# Designing a minibinder for an aminotransferase-like plant mobile domain

The target is an aminotransferase-like plant mobile domain-containing protein from Maleae.

Target sequence: MRNKFTHDVRVLVRDKCSANWESWRIVPEEIKTHLVDEFEPDWDIDQSDPNLMKCIDNIFKSSFRKWKFDVQCEAELNRIPKPPAVE

Starting binder: SKELERLLYGLDDDDLEVAKIVVSYLKANGKSKEAEEYENAFKSGDVSAMANYIYEIIEDQRARRQ

Predicted complex (target, then binder):
């Protein structure tokens, strides 16, 4: 069950977010709400606990930050083509 | 280093506040060892490990509601 939880976090962020968003702060509130709504029924989250909701938001934020970093690193590596033999 | 880069670039005051909340939840449930492990995962940016401990908090709260 915990492996599914960790996987679902990663997949939801990858599927719903854009790597072009500069930070979690500028992510549309509609997207943040959608992530929670997709997540909550599967895991029976007590939305009346504001501290728990902060924890869940932060795991999405942390997953977004890591995913965005990985995408940027991959893009930087792909921007260095082999030089042509003649120019 | 990788740890320093994550602290300088990715973490803000909200991240630190939430890390304290997670640690407090774990300690309040008698899981002080897990609270230390969460802190280590948080500092190293190990999101999968962080998610595992948040999952444990969710499970503990669900068990208490029953």
């Amino acid at each position: 069950m915990r492996n599914k939880f960790t996987h679902d976090v990663r997949v939801l962020v990858r599927d719903k977010c854009s790597a072009n968003w500069e930070s979690w702060r500028i992510v549309p509130e509609e997207i943040k709400t959608h992530l929670v709504d997709e997540f909550e029924p599967d895991w029976d989250i007590d939305q009346s606990d504001p501290n728990l909701m902060k924890c869940i938001d932060n795991i999405f934020k942390s997953s977004f930050r890591k995913w965005k970093f990985d995408v940027q690193c991959e893009a930087e590596l792909n921007r260095i083509p082999k030089p042509p033999a003649v120019e | 280093s990788k740890e320093l880069e994550r602290l300088l670039y990715g973490l803000d005051d909200d991240d630190l506040e939430v890390a304290k909340i997670v640690v407090s939840y774990l300690k309040a449930n008698g899981k002080s060892k897990e609270a230390e492990e969460y802190e280590n995962a948080f500092k190293s940016g190990d999101v999968s490990a962080m998610a595992n401990y948040i999952y444990e908090i969710i499970e503990d709260q669900r068990a208490r509601r029953q």

Every structure and every shift in binding described here is computed, not measured.

## Round 1: E17R/A51L/Q61L

Binder E17, in helix 2, forms a salt bridge with target K54. In helix 4, A51 rests against target F5, T6 and I59, and Q61 hydrogen-bonds to target D49. Do these changes improve predicted binding?

No, they make it worse, so the parent sequence (the best design so far) stays. R17 finds no stable partner, L51 keeps only target I59, and L61 meets target L52. Losing the polar pairings may outweigh the added hydrophobic surface.

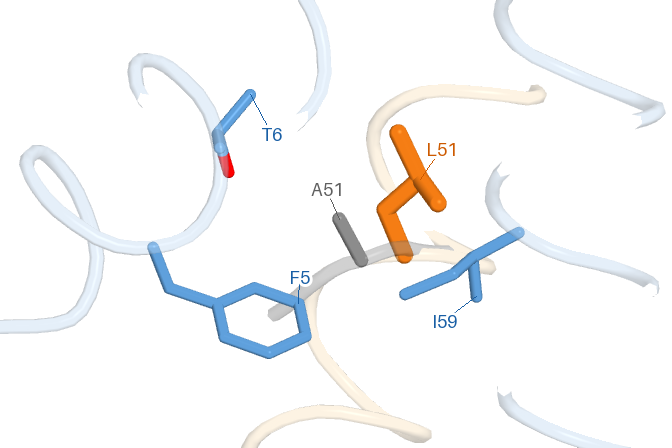
A51L beside target F5, T6 and I59, with the old side chain gray, the new one orange and target residues blue. Each close-up shows one of several predicted models, with close polar atoms joined by dashes; the description keeps to bonds found in a majority of the models.

## Round 2: D15Q/E17Q/Y25L

In helix 2, D15 bonds to target N58, K61 and R65, and E17 to target K54. Y25 hydrogen-bonds to target D49 and the L52 backbone. Would these changes help or hurt the modelled interaction?

Hurt, badly. The binder can no longer be placed reliably. Neutralizing acids that face a basic patch is a plausible cause, though Y25L may contribute.

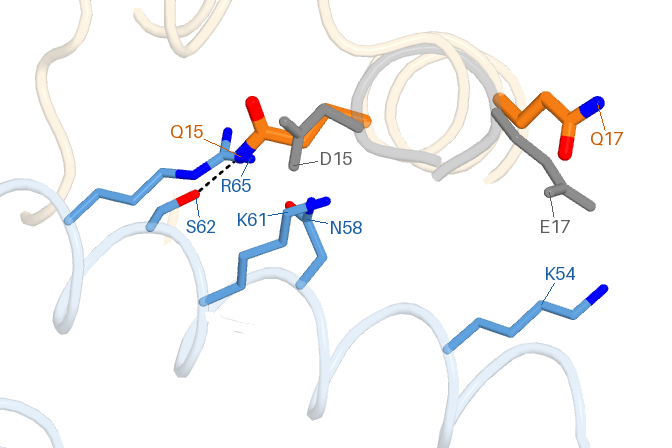
D15Q/E17Q with target K54, N58, K61 and R65.

## Round 3: A51N/I54N/Y55E

Along helix 4, A51 and I54 touch target I59, while Y55 lies against target M1, R2, F5 and W43. What do these changes do to predicted affinity?

They lower it sharply. The binder shifts, N51 only grazes target S62, and E55 meets just target F5 and T6. Making so much of this face polar probably suits the hydrophobic surface poorly.

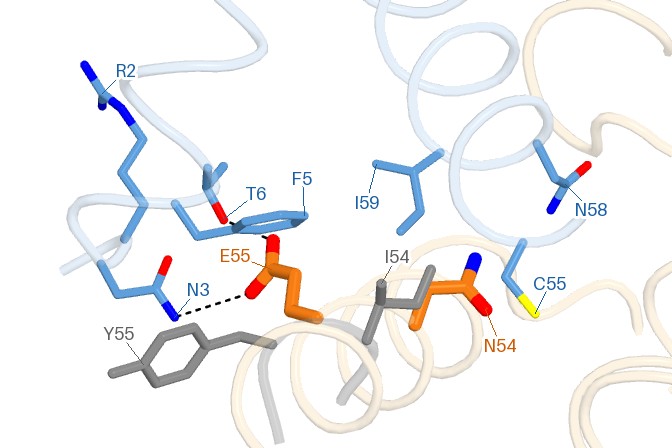
Y55E/I54N near target R2, F5, T6 and I59.

## Round 4: L11F/D12L/V18T

Loop residue L11 brushes target R65, and D12 pairs with target K61. V18, in helix 2, sits against target K54, C55 and N58. Does this trio improve predicted binding?

No, it weakens it. F11 settles against target R65, but L12 has no lasting contact and T18 keeps only target N58. The salt bridges lost at binder positions 12 and 17 may be responsible.

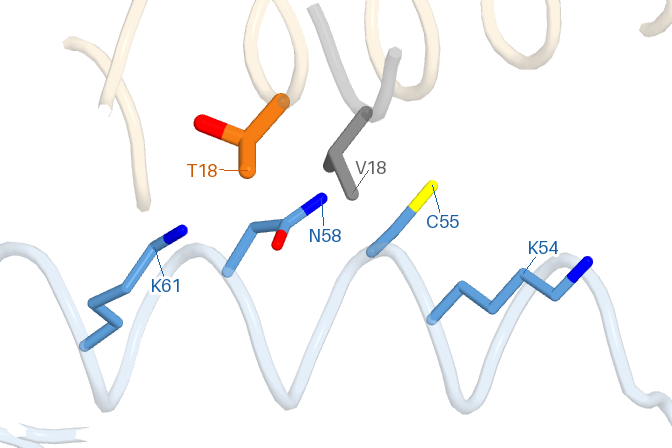
V18T with target K54, C55 and N58.

## Round 5: V18T/V22M/S48D

V18 and V22 both touch target C55 from helix 2, and S48, in helix 4, skims target T6 and R10. Would these changes help or hurt the modelled interaction?

Neither, really, and the parent sequence stays. T18 and M22 preserve the valines' contacts. D48 gains a salt bridge to target R10 while E17 loses its own, so gains and losses may cancel.

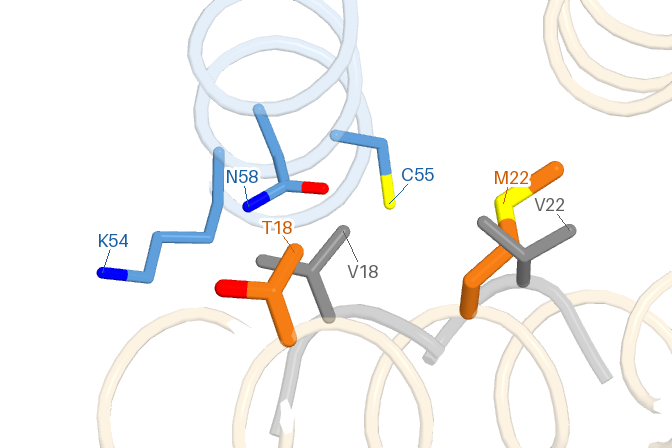
V18T/V22M facing target K54, C55 and N58.

## Round 6: Q61F

Q61, in helix 4, hydrogen-bonds to target D49. What does phenylalanine here do to predicted affinity?

It lowers it. The ring lies against target D49 and L52 but cannot replace the hydrogen bond, and binder Y25 also loses its bond to D49. That acid likely needs a polar partner.

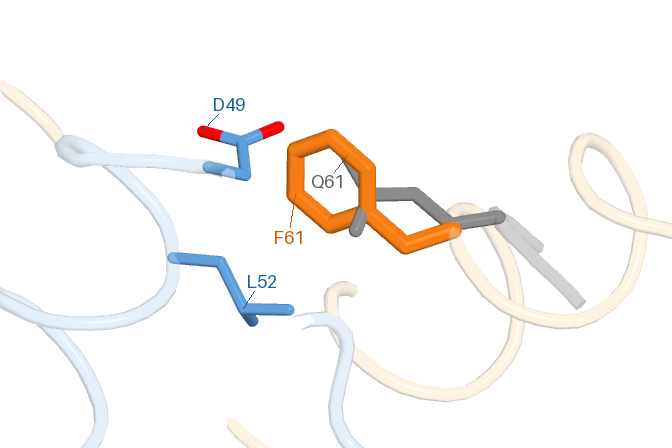
Q61F beside target D49 and L52.

## Round 7: A51F

The small A51 fits against target F5, T6 and I59. Does phenylalanine improve predicted binding?

No, it makes it worse. F51 reaches target V9 but leaves F5, and binder V47 loses target S63 and K66. The ring may be too bulky for helix 4 to sit as before.

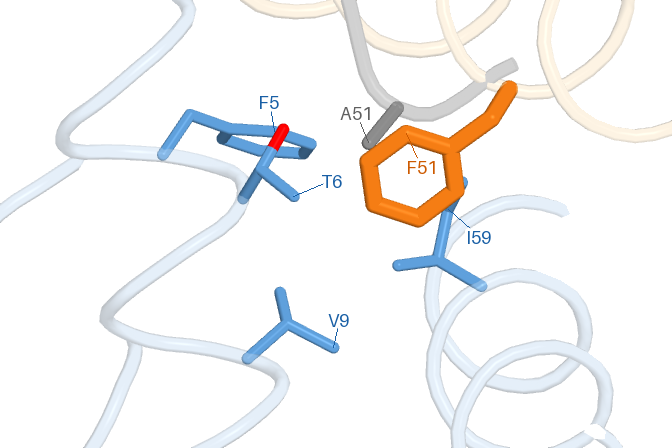
A51F among target F5, T6, V9 and I59.

## Round 8: L11F/A51D/Q61R

L11 grazes target R65, A51 touches target F5, T6 and I59, and Q61 bonds to target D49. Would these changes help or hurt the modelled interaction?

Help, and this becomes the parent sequence. D51 keeps target I59 and hydrogen-bonds to target S62. R61 forms a salt bridge with target D49 and leans on L52, while F11 still only grazes target R65. The new polar pairings are the likely gain, but no single change can be credited.

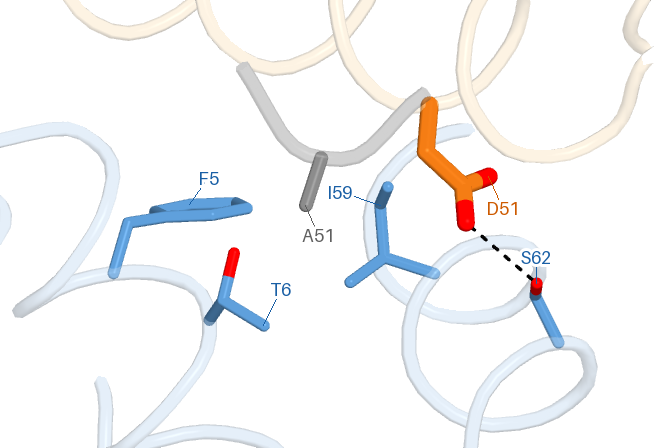
A51D with target F5, T6, I59 and S62.

## Round 9: D51A/E59K/R61Y

In helix 4, D51 bonds to target S62, E59 skims target M1 and W43, and R61 pairs with target D49. What do these changes do to predicted affinity?

They lower it greatly. The binder moves, A51 returns to target F5 and T6, and K59 has no stable partner. Y61 hydrogen-bonds to target D49, probably a poor substitute for a charge pair.

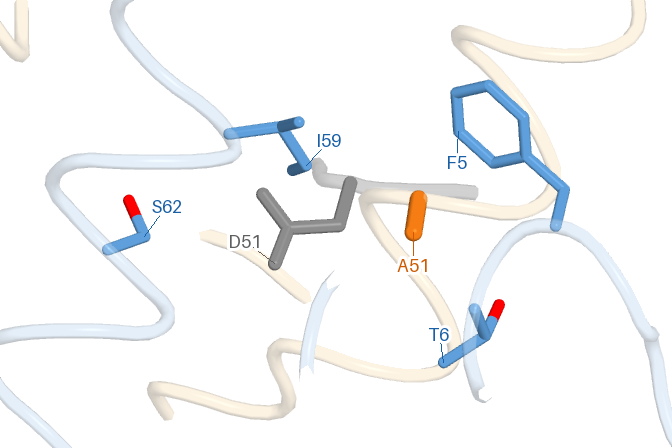
D51A near target F5, T6, I59 and S62.

## Round 10: D51A/I54V/R62K

D51 bonds to target S62. Further along helix 4, I54 touches target C55 and I59, and R62 lies against target W43. Does this set improve predicted binding?

No, it makes it much worse. The S62 bond disappears, the shorter V54 loses target C55, and K62 trades target W43 for D44. Even conservative swaps may loosen this face, though the effects cannot be separated.

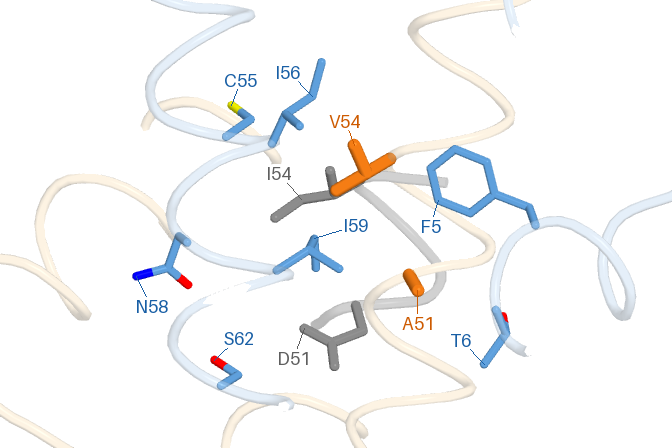
D51A/I54V with target F5, C55, I59 and S62.

## Round 11: F11N/E17P/E59K

F11 brushes target R65, E17 pairs with target K54, and E59 grazes target M1 and W43. Would these changes help or hurt the modelled interaction?

Hurt, by a lot. None of the new residues holds on to the target. Proline removes a salt bridge and may also distort helix 2.

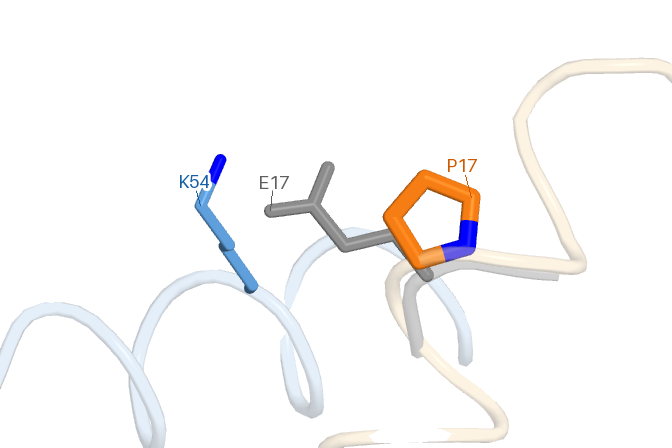
E17P next to target K54.

## Round 12: L4M

L4, in helix 1, has no persistent contact with the target. What does methionine do to predicted affinity?

It leaves it about the same, and the parent sequence is retained. M4 makes no lasting contact either, which probably explains the tolerance.

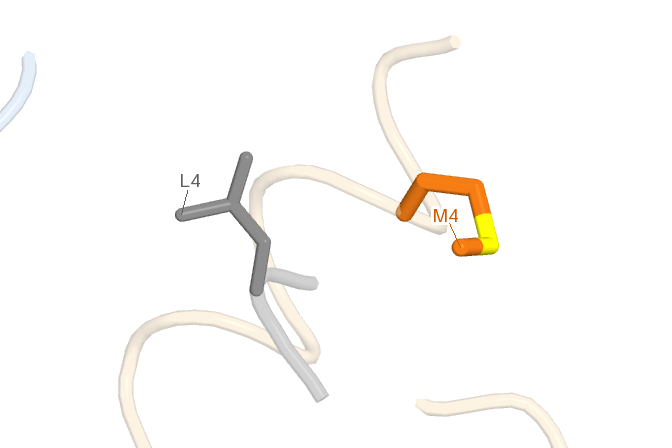
L4M, with the old binder overlaid on the new pose and no target residue near enough to draw.

## Round 13: N52E/I58L/Q66K

In helix 4, N52 hydrogen-bonds to target R2, and I58 touches target F5 and I56. Q66, at the binder's end, skims target D44. Do these changes improve predicted binding?

No, it falls steeply. E52 only grazes target R2 despite its opposite charge, K66 finds no partner, and L58 adds target L52. The lost hydrogen bond may matter, but the contacts hardly explain so large a drop.

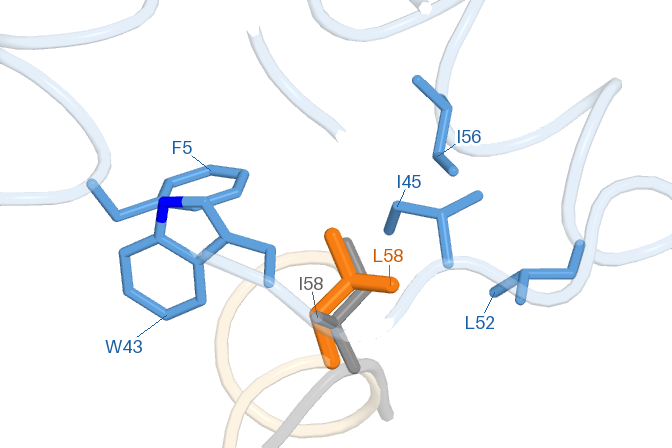
I58L among target F5, L52 and I56.

## Round 14: R62N

R62 lies against target W43. Would asparagine help or hurt the modelled interaction?

Hurt, severely. N62 hydrogen-bonds to the backbone of target W43 but no longer rests against the residue. Arginine's long, flat-tipped, positive side chain probably suits a tryptophan flanked by acids much better.

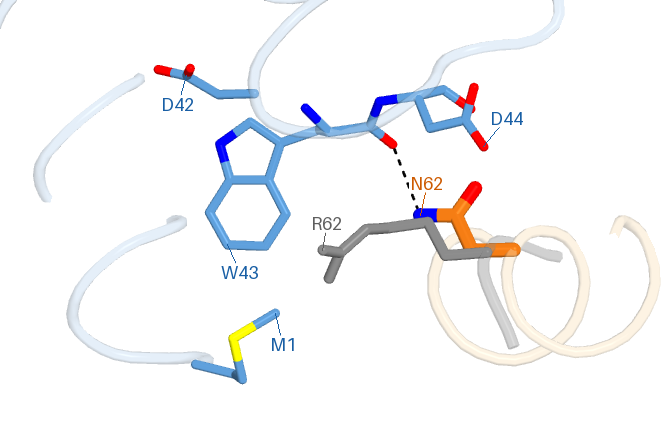
R62N with target D42, W43 and D44.

## Round 15: E59M

E59 makes only glancing contact with target M1 and W43. What does methionine do to predicted affinity?

It raises it, and the change joins the parent sequence. M59 nestles against target F5 and W43, although binder Y55 gives up W43. A flexible, nonpolar chain likely fits these aromatic rings better than a charged one.

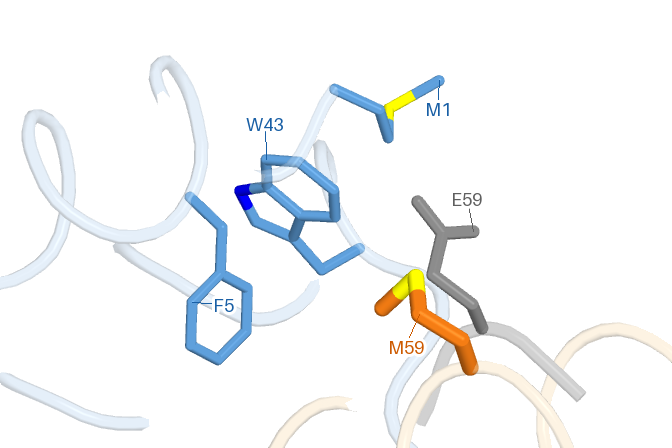
E59M beside target M1, F5 and W43.

## Round 16: D15A

D15 hydrogen-bonds to target N58 and forms salt bridges with target K61 and R65. Does alanine improve predicted binding?

No, it makes it worse. A15 merely brushes target N58 and K61. This lone change suggests that the acid's polar network matters in its own right.

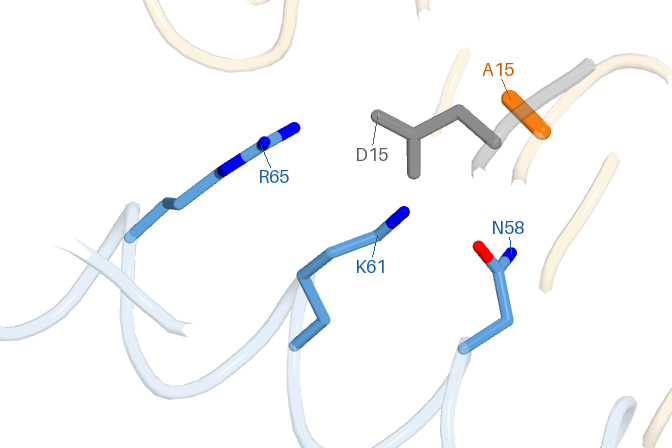
D15A facing target N58, K61 and R65.

## Round 17: V18N

V18 sits against target K54 and N58. Would asparagine help or hurt the modelled interaction?

Hurt, heavily. N18 hydrogen-bonds to target K54 but leaves N58, while binder D15 loses its hydrogen bond and E17 its salt bridge. Threonine, shaped like valine, was tolerated in round 5, so a compact, branched side chain may keep these neighbors aligned.

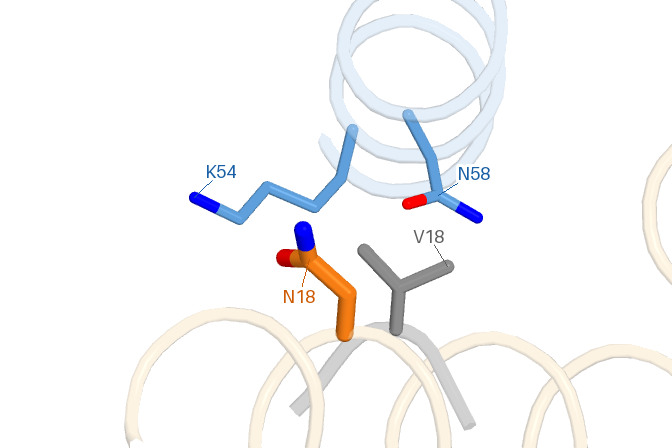
V18N with target K54 and N58.

## Round 18: N52H/Y55M/R62F

N52 and Y55 hydrogen-bond to target R2, Y55 also touches target F5, and R62 meets target W43 and D44. What do these changes do to predicted affinity?

They lower it sharply, and the binder shifts. H52 keeps its bond, M55 spreads to target T6 and I59, and F62 contacts target F5, W43 and I45. The extra hydrophobic contact apparently cannot replace the tyrosine's hydrogen bond and the arginine's charge.

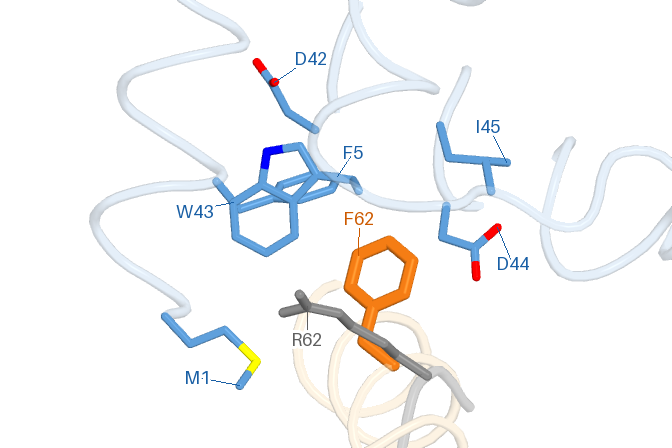
R62F near target F5, W43, D44 and I45.

## Round 19: E5Q

E5, in helix 1, has no steady partner on the target. Does glutamine improve predicted binding?

No, it is roughly neutral and is not kept. Q5 also stays clear of the target, so this charge seems to matter little.

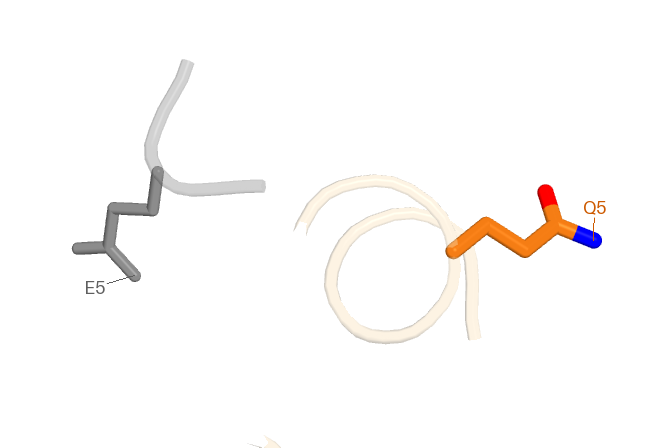
E5Q, with the old binder overlaid on the new pose and no target residue near enough to draw.

## What the predictions favor

The best design is the parent sequence from round 15, carrying L11F/A51D/E59M/Q61R. It is predicted to bind far better than the start, with a confidently modelled interface.

Final binder: SKELERLLYGFDDDDLEVAKIVVSYLKANGKSKEAEEYENAFKSGDVSAMDNYIYEIIMDRRARRQ

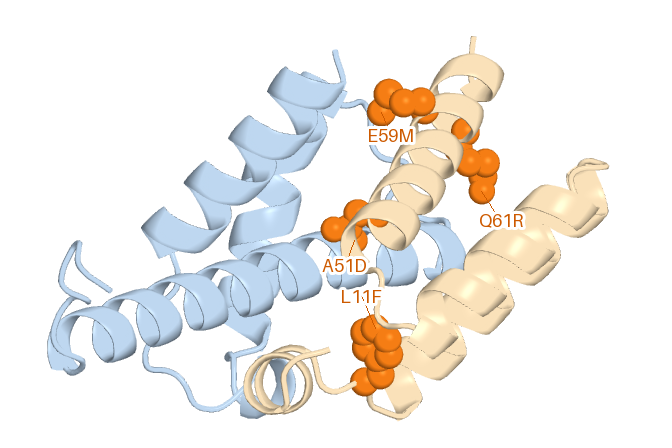
The final complex, with the target pale blue, the binder pale orange and side chains that differ from the start as orange spheres.

Against the target's basic stretch of K54, K61 and R65, the predictions favor acids at binder positions 12, 15 and 17, with the clearest evidence for D15. Beside them, position 18 prefers a compact, branched residue such as valine.

Binder helix 4 covers the target's hydrophobic F5, W43, I56 and I59 with I54, Y55, I58 and M59. Methionine at 59 is the only change that improves predicted binding on its own. Polar partners border this patch: binder D51 for target S62, N52 for target R2, R61 for target D49, and R62 and R65 for the region around target W43 and D44. Support for D51 and R61 comes only from combined changes.

The predictions argue against removing the binder's acids at the basic stretch, putting large hydrophobic residues at 51 or 61, using asparagine at 18, or replacing R62. Positions 4 and 5 tolerate the mild changes tried, but gain nothing from them.